Q: The target is a TM2 domain-containing protein from Candidatus Pullichristensenella: MEYMPKEKEQTKSKWLALFLAWACQLHLLYLGRPGEFFKRTLIGITLIGTLPWAYWWIRDIFQIATGKINQDANGVPLR

The starting minibinder, of 76 residues, is: GIVVLRVKLILKAVKGADKIAKDEDDNDKESVKNVKKYALPAIIILTKEGKDLGLLSDDEVEVAEKAIEELKELAQ

The predicted pose of the binder on its target:
């Protein structure tokens, strides 16, 4: 039972989020957005859907790297 | 194909995240557990839909099914 991090705001790894984002947008699962992940995944199976999927992929990588995405779905900050 | 590459990349990424989380605090371990929880049905669905749409060869289906089994082991 670990309580010291629970007394302070918990954080998530920016680098792990970037790694997962690069690897098929898995950052959505890491950051607590599984519905969006599945929606994008199903869209990306189609030939036409590949275009918006690739756009979201590149956009989210830049947004994490530049700090525009700096919290998960629950407000937990990225360190 | 692209479908099997996505399946393989998902498995590889989950393996990497699992290894990284073993050295992290409890929040990252729990978050990576959630990644594993949802990644398993994701590759199952990708494999099934890819097969139904004719996007996977017989060899690629076998590779994807092995990836599903590996991820099941990780998600335990």
């Amino acid at each position: 039972m670990e309580y010291m991090p629970k007394e302070k705001e918990q954080t998530k790894s920016k680098w792990l989020a970037l790694f997962l984002a690069w690897a098929c947008q898995l950052h959505l699962l890491y950051l607590g957005r599984p519905g969006e992940f599945f929606k994008r995944t199903l869209i990306g199976i189609t030939l036409i859907g590949t275009l918006p999927w690739a756009y979201w992929w590149i956009r989210d990588i830049f947004q994490i790297a530049t700090g525009k995405i700096n919290q998960d779905a629950n407000g937990v900050p990225l360190r | 194909g692209i479908v099997v590459l996505r399946v393989k990349l998902i498995l590889k990424a989950v393996k990497g995240a699992d290894k990284i989380a073993k050295d992290e605090d409890d929040n990252d371990k729990e978050s990576v557990k959630n990644v594993k929880k949802y990644a398993l049905p994701a590759i199952i669905i990708l494999t099934k839909e890819g097969k139904d749409l004719g996007l996977l060869s017989d060899d690629e289906v076998e590779v994807a099914e092995k990836a599903i089994e590996e991820l099941k082991e990780l998600a335990q």

Where do they meet?

A: The binder's first helix lies against target Leu16, Phe19, Ala23 and Cys24, and its second against target Leu29, Phe37, Phe38 and Ile45. The loop between them reaches target Tyr30. All structures and outcomes here are computed, not measured.

Q: Is the design with aspartate 25 to glutamate, aspartate 28 to alanine and alanine 42 to methionine a stronger binder?

A: No, it's predicted to be far weaker, with no reliable placement. Binder Ala28 cannot keep the hydrogen bond to target Tyr30, and methionine may crowd target Phe37 and Phe38.

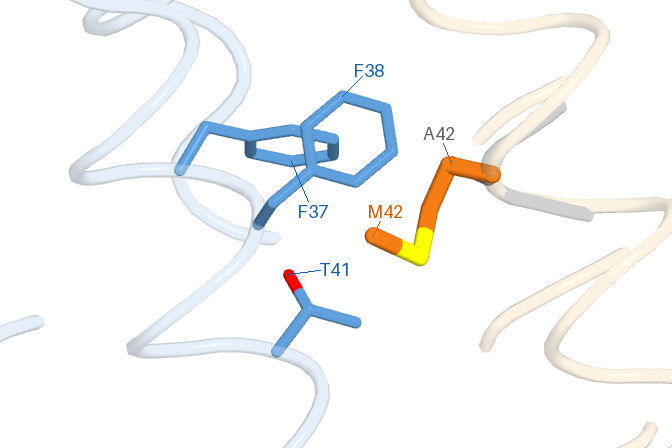
Alanine 42 to methionine beside target Phe37 and Phe38, with the old side chain gray, the new orange and the target blue. Dashes in these pictures mark polar contacts in a single prediction; some don't hold up in repeat predictions, and the text doesn't count them.

Q: What should glutamate 24 to lysine, aspartate 25 to glutamate and aspartate 28 to methionine do to engagement?

A: Little change is expected. Binder Met28 trades the bond to target Tyr30 for packing against Leu16, perhaps an even exchange. The other two positions make no lasting contact.

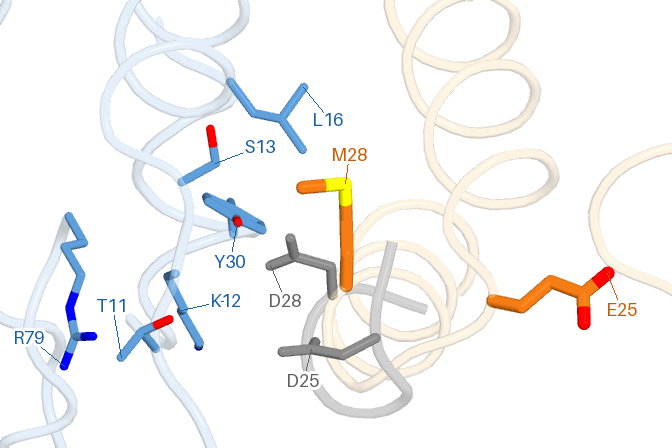
Aspartate 28 to methionine and aspartate 25 to glutamate, with target Leu16 and Tyr30.

Q: Do leucine 9 to methionine, aspartate 28 to glutamine and tyrosine 38 to arginine weaken the interaction?

A: No, the predicted interaction tightens, and this becomes the parent sequence for further changes. Binder Gln28 keeps the bond to target Tyr30 and adds one to the Thr11 backbone. Its longer reach and donor amide plausibly help, since binder Met9 and Arg38 both pack less than their predecessors.

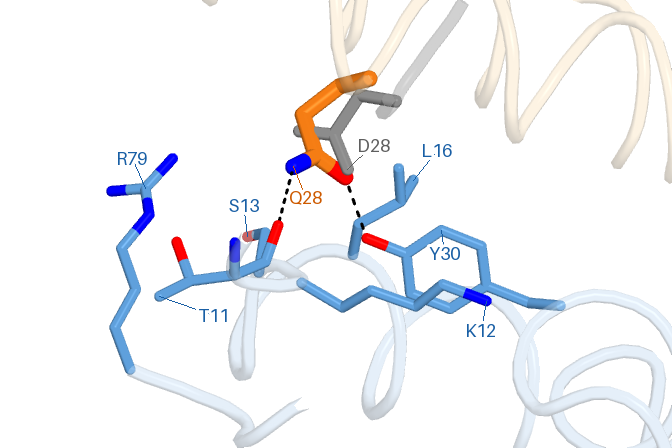
Aspartate 28 to glutamine, with target Thr11 and Tyr30.

Q: Is the design with valine 3 to tryptophan, glutamate 24 to glutamine and arginine 38 to phenylalanine worse than the parent sequence?

A: Yes, it's predicted to be much worse. Binder Glu24 now bonds to target Ser13 and forms a salt bridge with Arg79, and glutamine loses both. Tryptophan still meets target Ile45 and phenylalanine gains target Phe38, but binder Ile20 loses its packing.

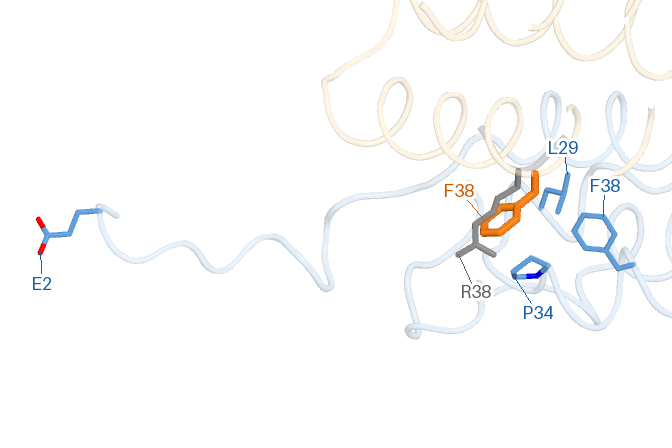
Arginine 38 to phenylalanine, with target Leu29, Pro34 and Phe38.

Q: Does glutamate 24 to glycine with arginine 38 to phenylalanine give a stronger binder?

A: No, modelled binding is weaker. The links to target Ser13 and Arg79 vanish again, as does binder Gln28's bond to target Thr11. These loop losses may outweigh the added aromatic contact.

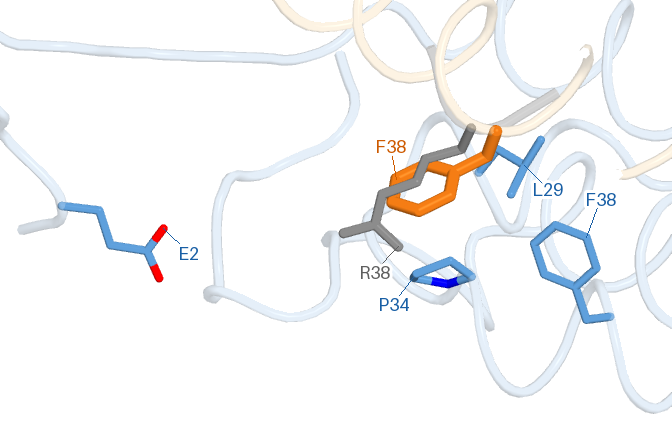
Arginine 38 to phenylalanine near target Pro34 and Phe38.

Q: Predict the consequence of arginine 6 to histidine and proline 41 to valine.

A: Engagement is predicted to strengthen, and both changes join the parent sequence. Binder Arg6 bonded to the target Gly44 backbone and lay against Trp53, whereas histidine only grazes that patch. Valine, like proline, meets target Phe38. The contacts don't explain the gain, though removing proline may steady the second helix.

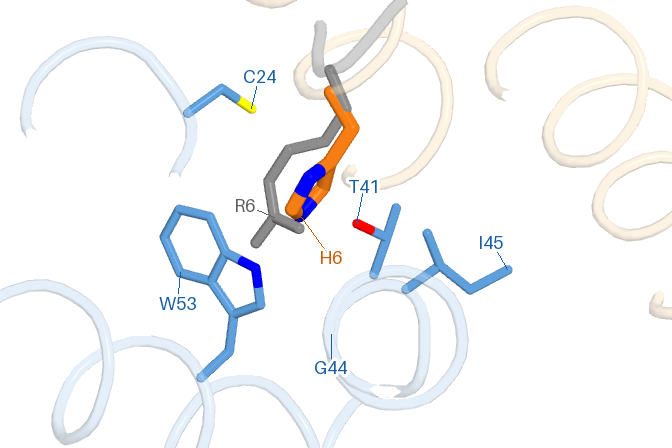
Arginine 6 to histidine, with target Cys24, Gly44 and Trp53.

Q: Do isoleucine 10 to arginine, alanine 13 to tryptophan and alanine 42 to glutamate weaken the interaction?

A: Yes, severely in the prediction, which finds no credible complex. Charges replace nonpolar contacts with target Cys24 and Phe38, and tryptophan may not fit beside target Phe19. Any of these could be responsible.

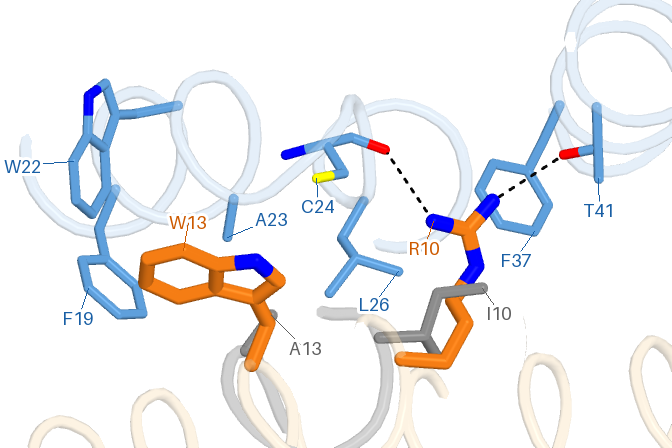
Isoleucine 10 to arginine and alanine 13 to tryptophan, with target Phe19, Cys24 and Leu26.

Q: Is aspartate 26 to valine with arginine 38 to phenylalanine worse than the parent sequence?

A: No, it's computed to be equivalent, so the parent stays. Binder Val26 makes no steady contact. The phenylalanine ring adds packing against target Phe38, with no evident net benefit.

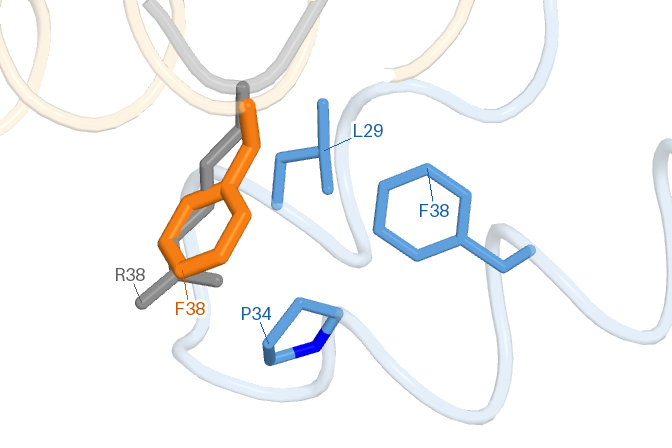
Arginine 38 to phenylalanine beside target Leu29 and Phe38.

Q: Do glutamate 24 to leucine, arginine 38 to glutamine and alanine 42 to proline make a stronger binder?

A: No, a weaker one is predicted. Leucine gives up the salt bridge to target Arg79, and glutamine loses target Pro34. Proline reaches target Phe37 and Phe38 but may distort its own helix.

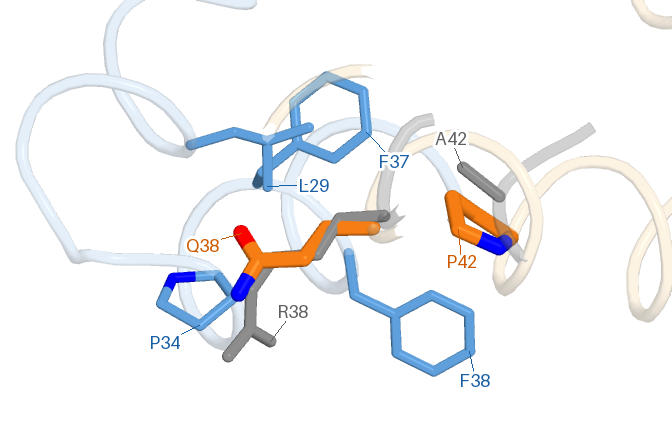
Arginine 38 to glutamine and alanine 42 to proline, with target Pro34, Phe37 and Phe38.

Q: How should isoleucine 2 to methionine, valine 3 to isoleucine and isoleucine 45 to asparagine affect engagement?

A: Expect essentially no change. The first two stay hydrophobic against target Ile45, and asparagine still meets target Phe38. Packing gained by binder His6 and Ile10 may offset that lost by Val41 and Ala42.

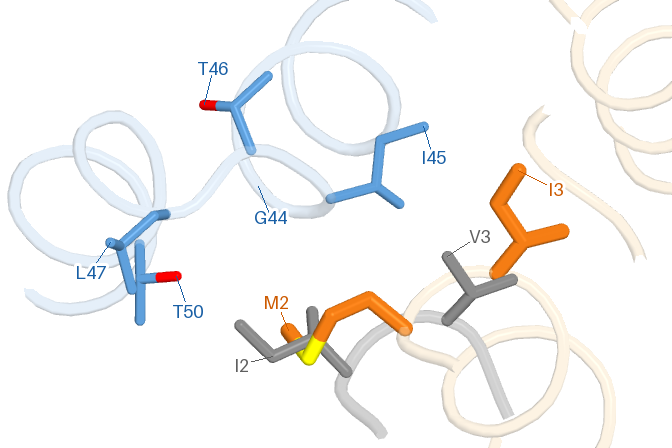
Isoleucine 2 to methionine and valine 3 to isoleucine, with target Ile45 and Thr50.

Q: Do glutamine 28 to aspartate and aspartate 52 to lysine weaken the interaction?

A: Yes, the modelled interaction weakens. Binder Asp28 holds target Tyr30 but lets go of Thr11 and Lys12. Binder position 52 has no steady contact, making the shortened loop side chain the likelier cause.

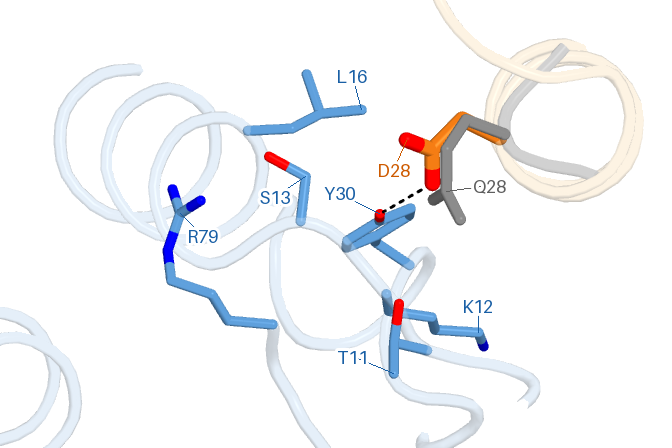
Glutamine 28 to aspartate, with target Thr11, Lys12 and Tyr30.

Q: Is the design with alanine 13 to valine, arginine 38 to glutamine and alanine 39 to glycine worse than the parent sequence?

A: Yes, far worse by prediction. Valine actually packs more against target Phe19, Leu20, Ala23 and Leu26, and glutamine keeps target Leu29 and Pro34, so contacts explain little. Valine might wedge the surfaces apart, or glycine loosen the second helix.

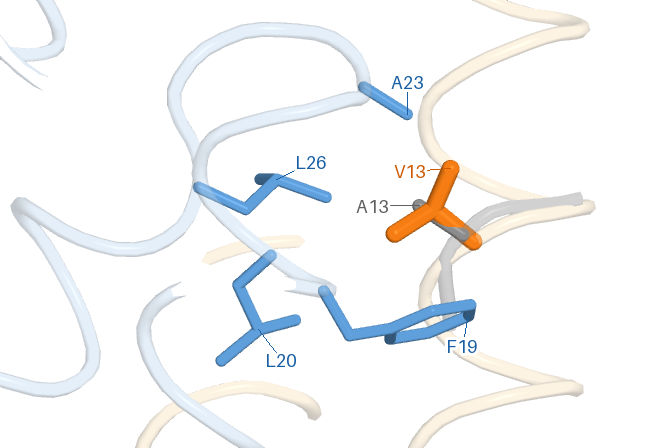
Alanine 13 to valine, with target Phe19, Leu20, Ala23 and Leu26.

Q: Is binding stronger with alanine 17 to aspartate, alanine 39 to isoleucine and leucine 53 to alanine?

A: No, it's predicted to be much weaker, without a dependable binding mode. Binder Ala17 skims target Leu16, Phe19 and Leu20, probably a poor place for charge. Isoleucine may crowd target Leu29, while binder Leu53, lacking target contacts, may support the fold.

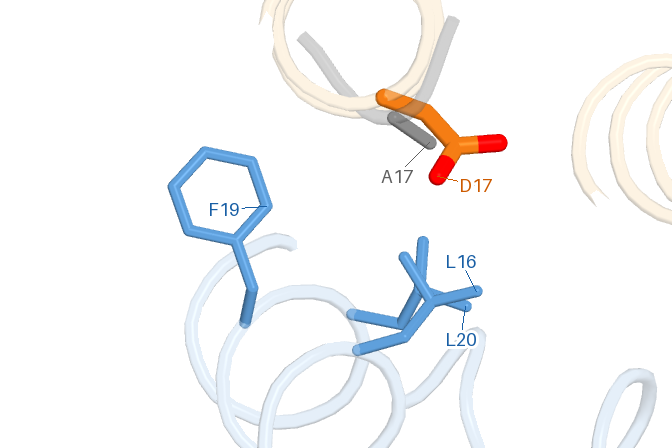
Alanine 17 to aspartate, with target Leu16, Phe19 and Leu20.

Q: Predict the effect of aspartate 26 to valine, asparagine 27 to aspartate and arginine 38 to phenylalanine.

A: Stronger engagement is expected, and all three enter the parent sequence. Binder Phe38 rests against target Leu29, Pro34 and Phe38, and valine brushes target Thr11. Those two changes together were neutral earlier, so binder Asp27 makes the difference in this setting. It has no steady target contact, but might shape the loop.

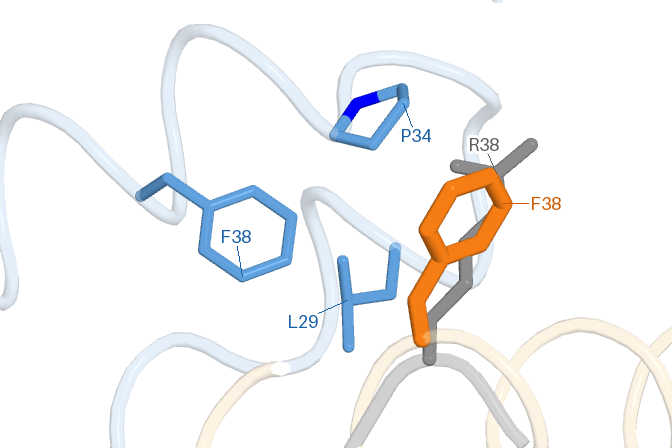
Arginine 38 to phenylalanine among target Leu29, Pro34 and Phe38.

Q: Do valine 26 to leucine, serine 31 to asparagine and alanine 42 to glutamate weaken the interaction?

A: Yes, it's predicted to weaken. Leucine only grazes target Ser13, and asparagine keeps target Tyr30. Glutamate puts a charge against target Phe37 and Phe38, where shedding water is probably costly.

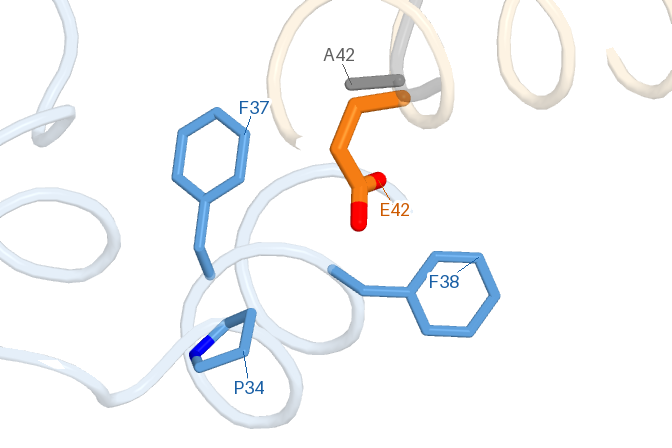
Alanine 42 to glutamate, with target Phe37 and Phe38.

Q: Is glutamine 28 to alanine with serine 31 to threonine worse than the parent sequence?

A: Yes, computed binding is far worse. Threonine still meets target Tyr30, but alanine forfeits the bonds to target Thr11 and Tyr30 and the contact with Leu16, likely the main cost.

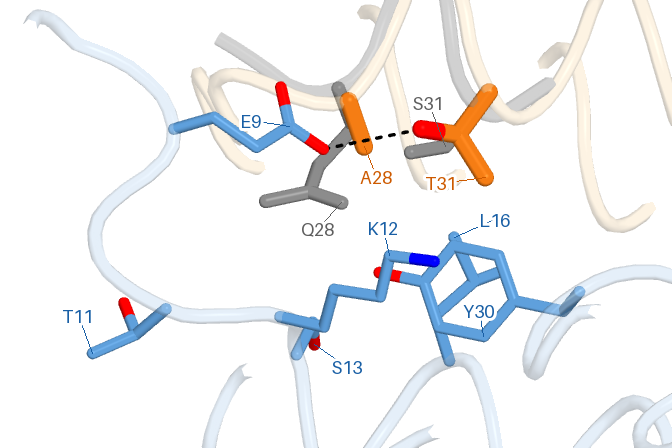
Glutamine 28 to alanine and serine 31 to threonine, with target Thr11, Leu16 and Tyr30.

Q: Do isoleucine 2 to glutamate, glutamate 24 to histidine and glutamine 28 to serine give a stronger binder?

A: No, a far weaker one is predicted. Serine bonds to target Tyr30 but misses Thr11, histidine loses target Ser13, and glutamate scarcely meets the hydrophobic target Ile45. The losses may add up.

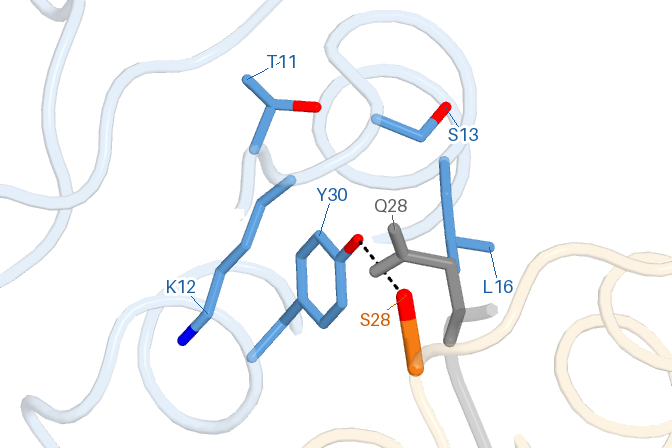
Glutamine 28 to serine, with target Thr11 and Tyr30.

Q: What should alanine 17 to lysine, isoleucine 20 to leucine and glutamate 24 to glutamine do to engagement?

A: Predicted engagement falls sharply, leaving no trustworthy arrangement. Lysine brings charge toward target Leu16, Phe19 and Leu20. The other changes may disturb packing around target Trp15 and the bond to Ser13, so the blame can't be divided.

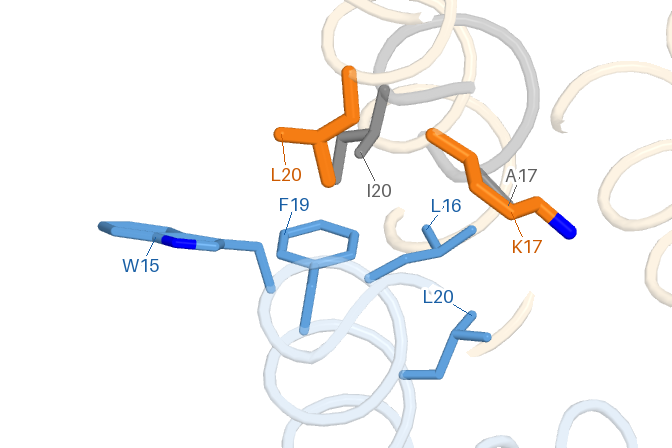
Isoleucine 20 to leucine and alanine 17 to lysine, with target Trp15, Leu16 and Phe19.

Q: Which design is best overall?

A: The one carrying His6, Met9, Val26, Asp27, Gln28, Phe38 and Val41, predicted to bind far better than the start: GIVVLHVKMILKAVKGADKIAKDEDVDQKESVKNVKKFALVAIIILTKEGKDLGLLSDDEVEVAEKAIEELKELAQ

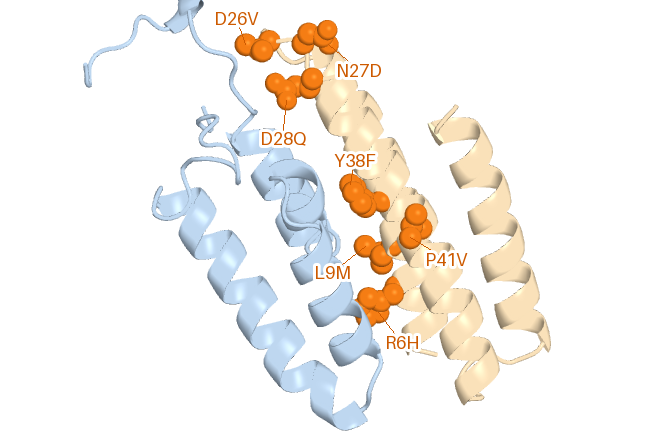
The final complex, with the target pale blue, the binder pale orange and side chains that differ from the start as orange spheres.

Q: What does this target want from a binder?

A: The predictions favor two largely hydrophobic helix faces joined by a loop that makes hydrogen bonds. On the first helix, binder Ile2 and Val3 cover target Ile45, binder Met9 and Ile10 meet target Cys24, and binder Ile20 lies against target Trp15, Leu16 and Phe19. On the second, binder Val35, Phe38, Val41 and Ala42 cover target Leu29, Tyr30, Pro34, Phe37 and Phe38.

In the binder's loop, they favor glutamine at 28, long enough to bridge target Thr11 and Tyr30, and glutamate at 24, near target Ser13. They also favor keeping alanine at binder positions 13, 17, 39 and 42, avoiding charge at 10, 17 and 42, and keeping proline and glycine out of the second helix's contact stretch. These preferences are inferred from changes made in groups.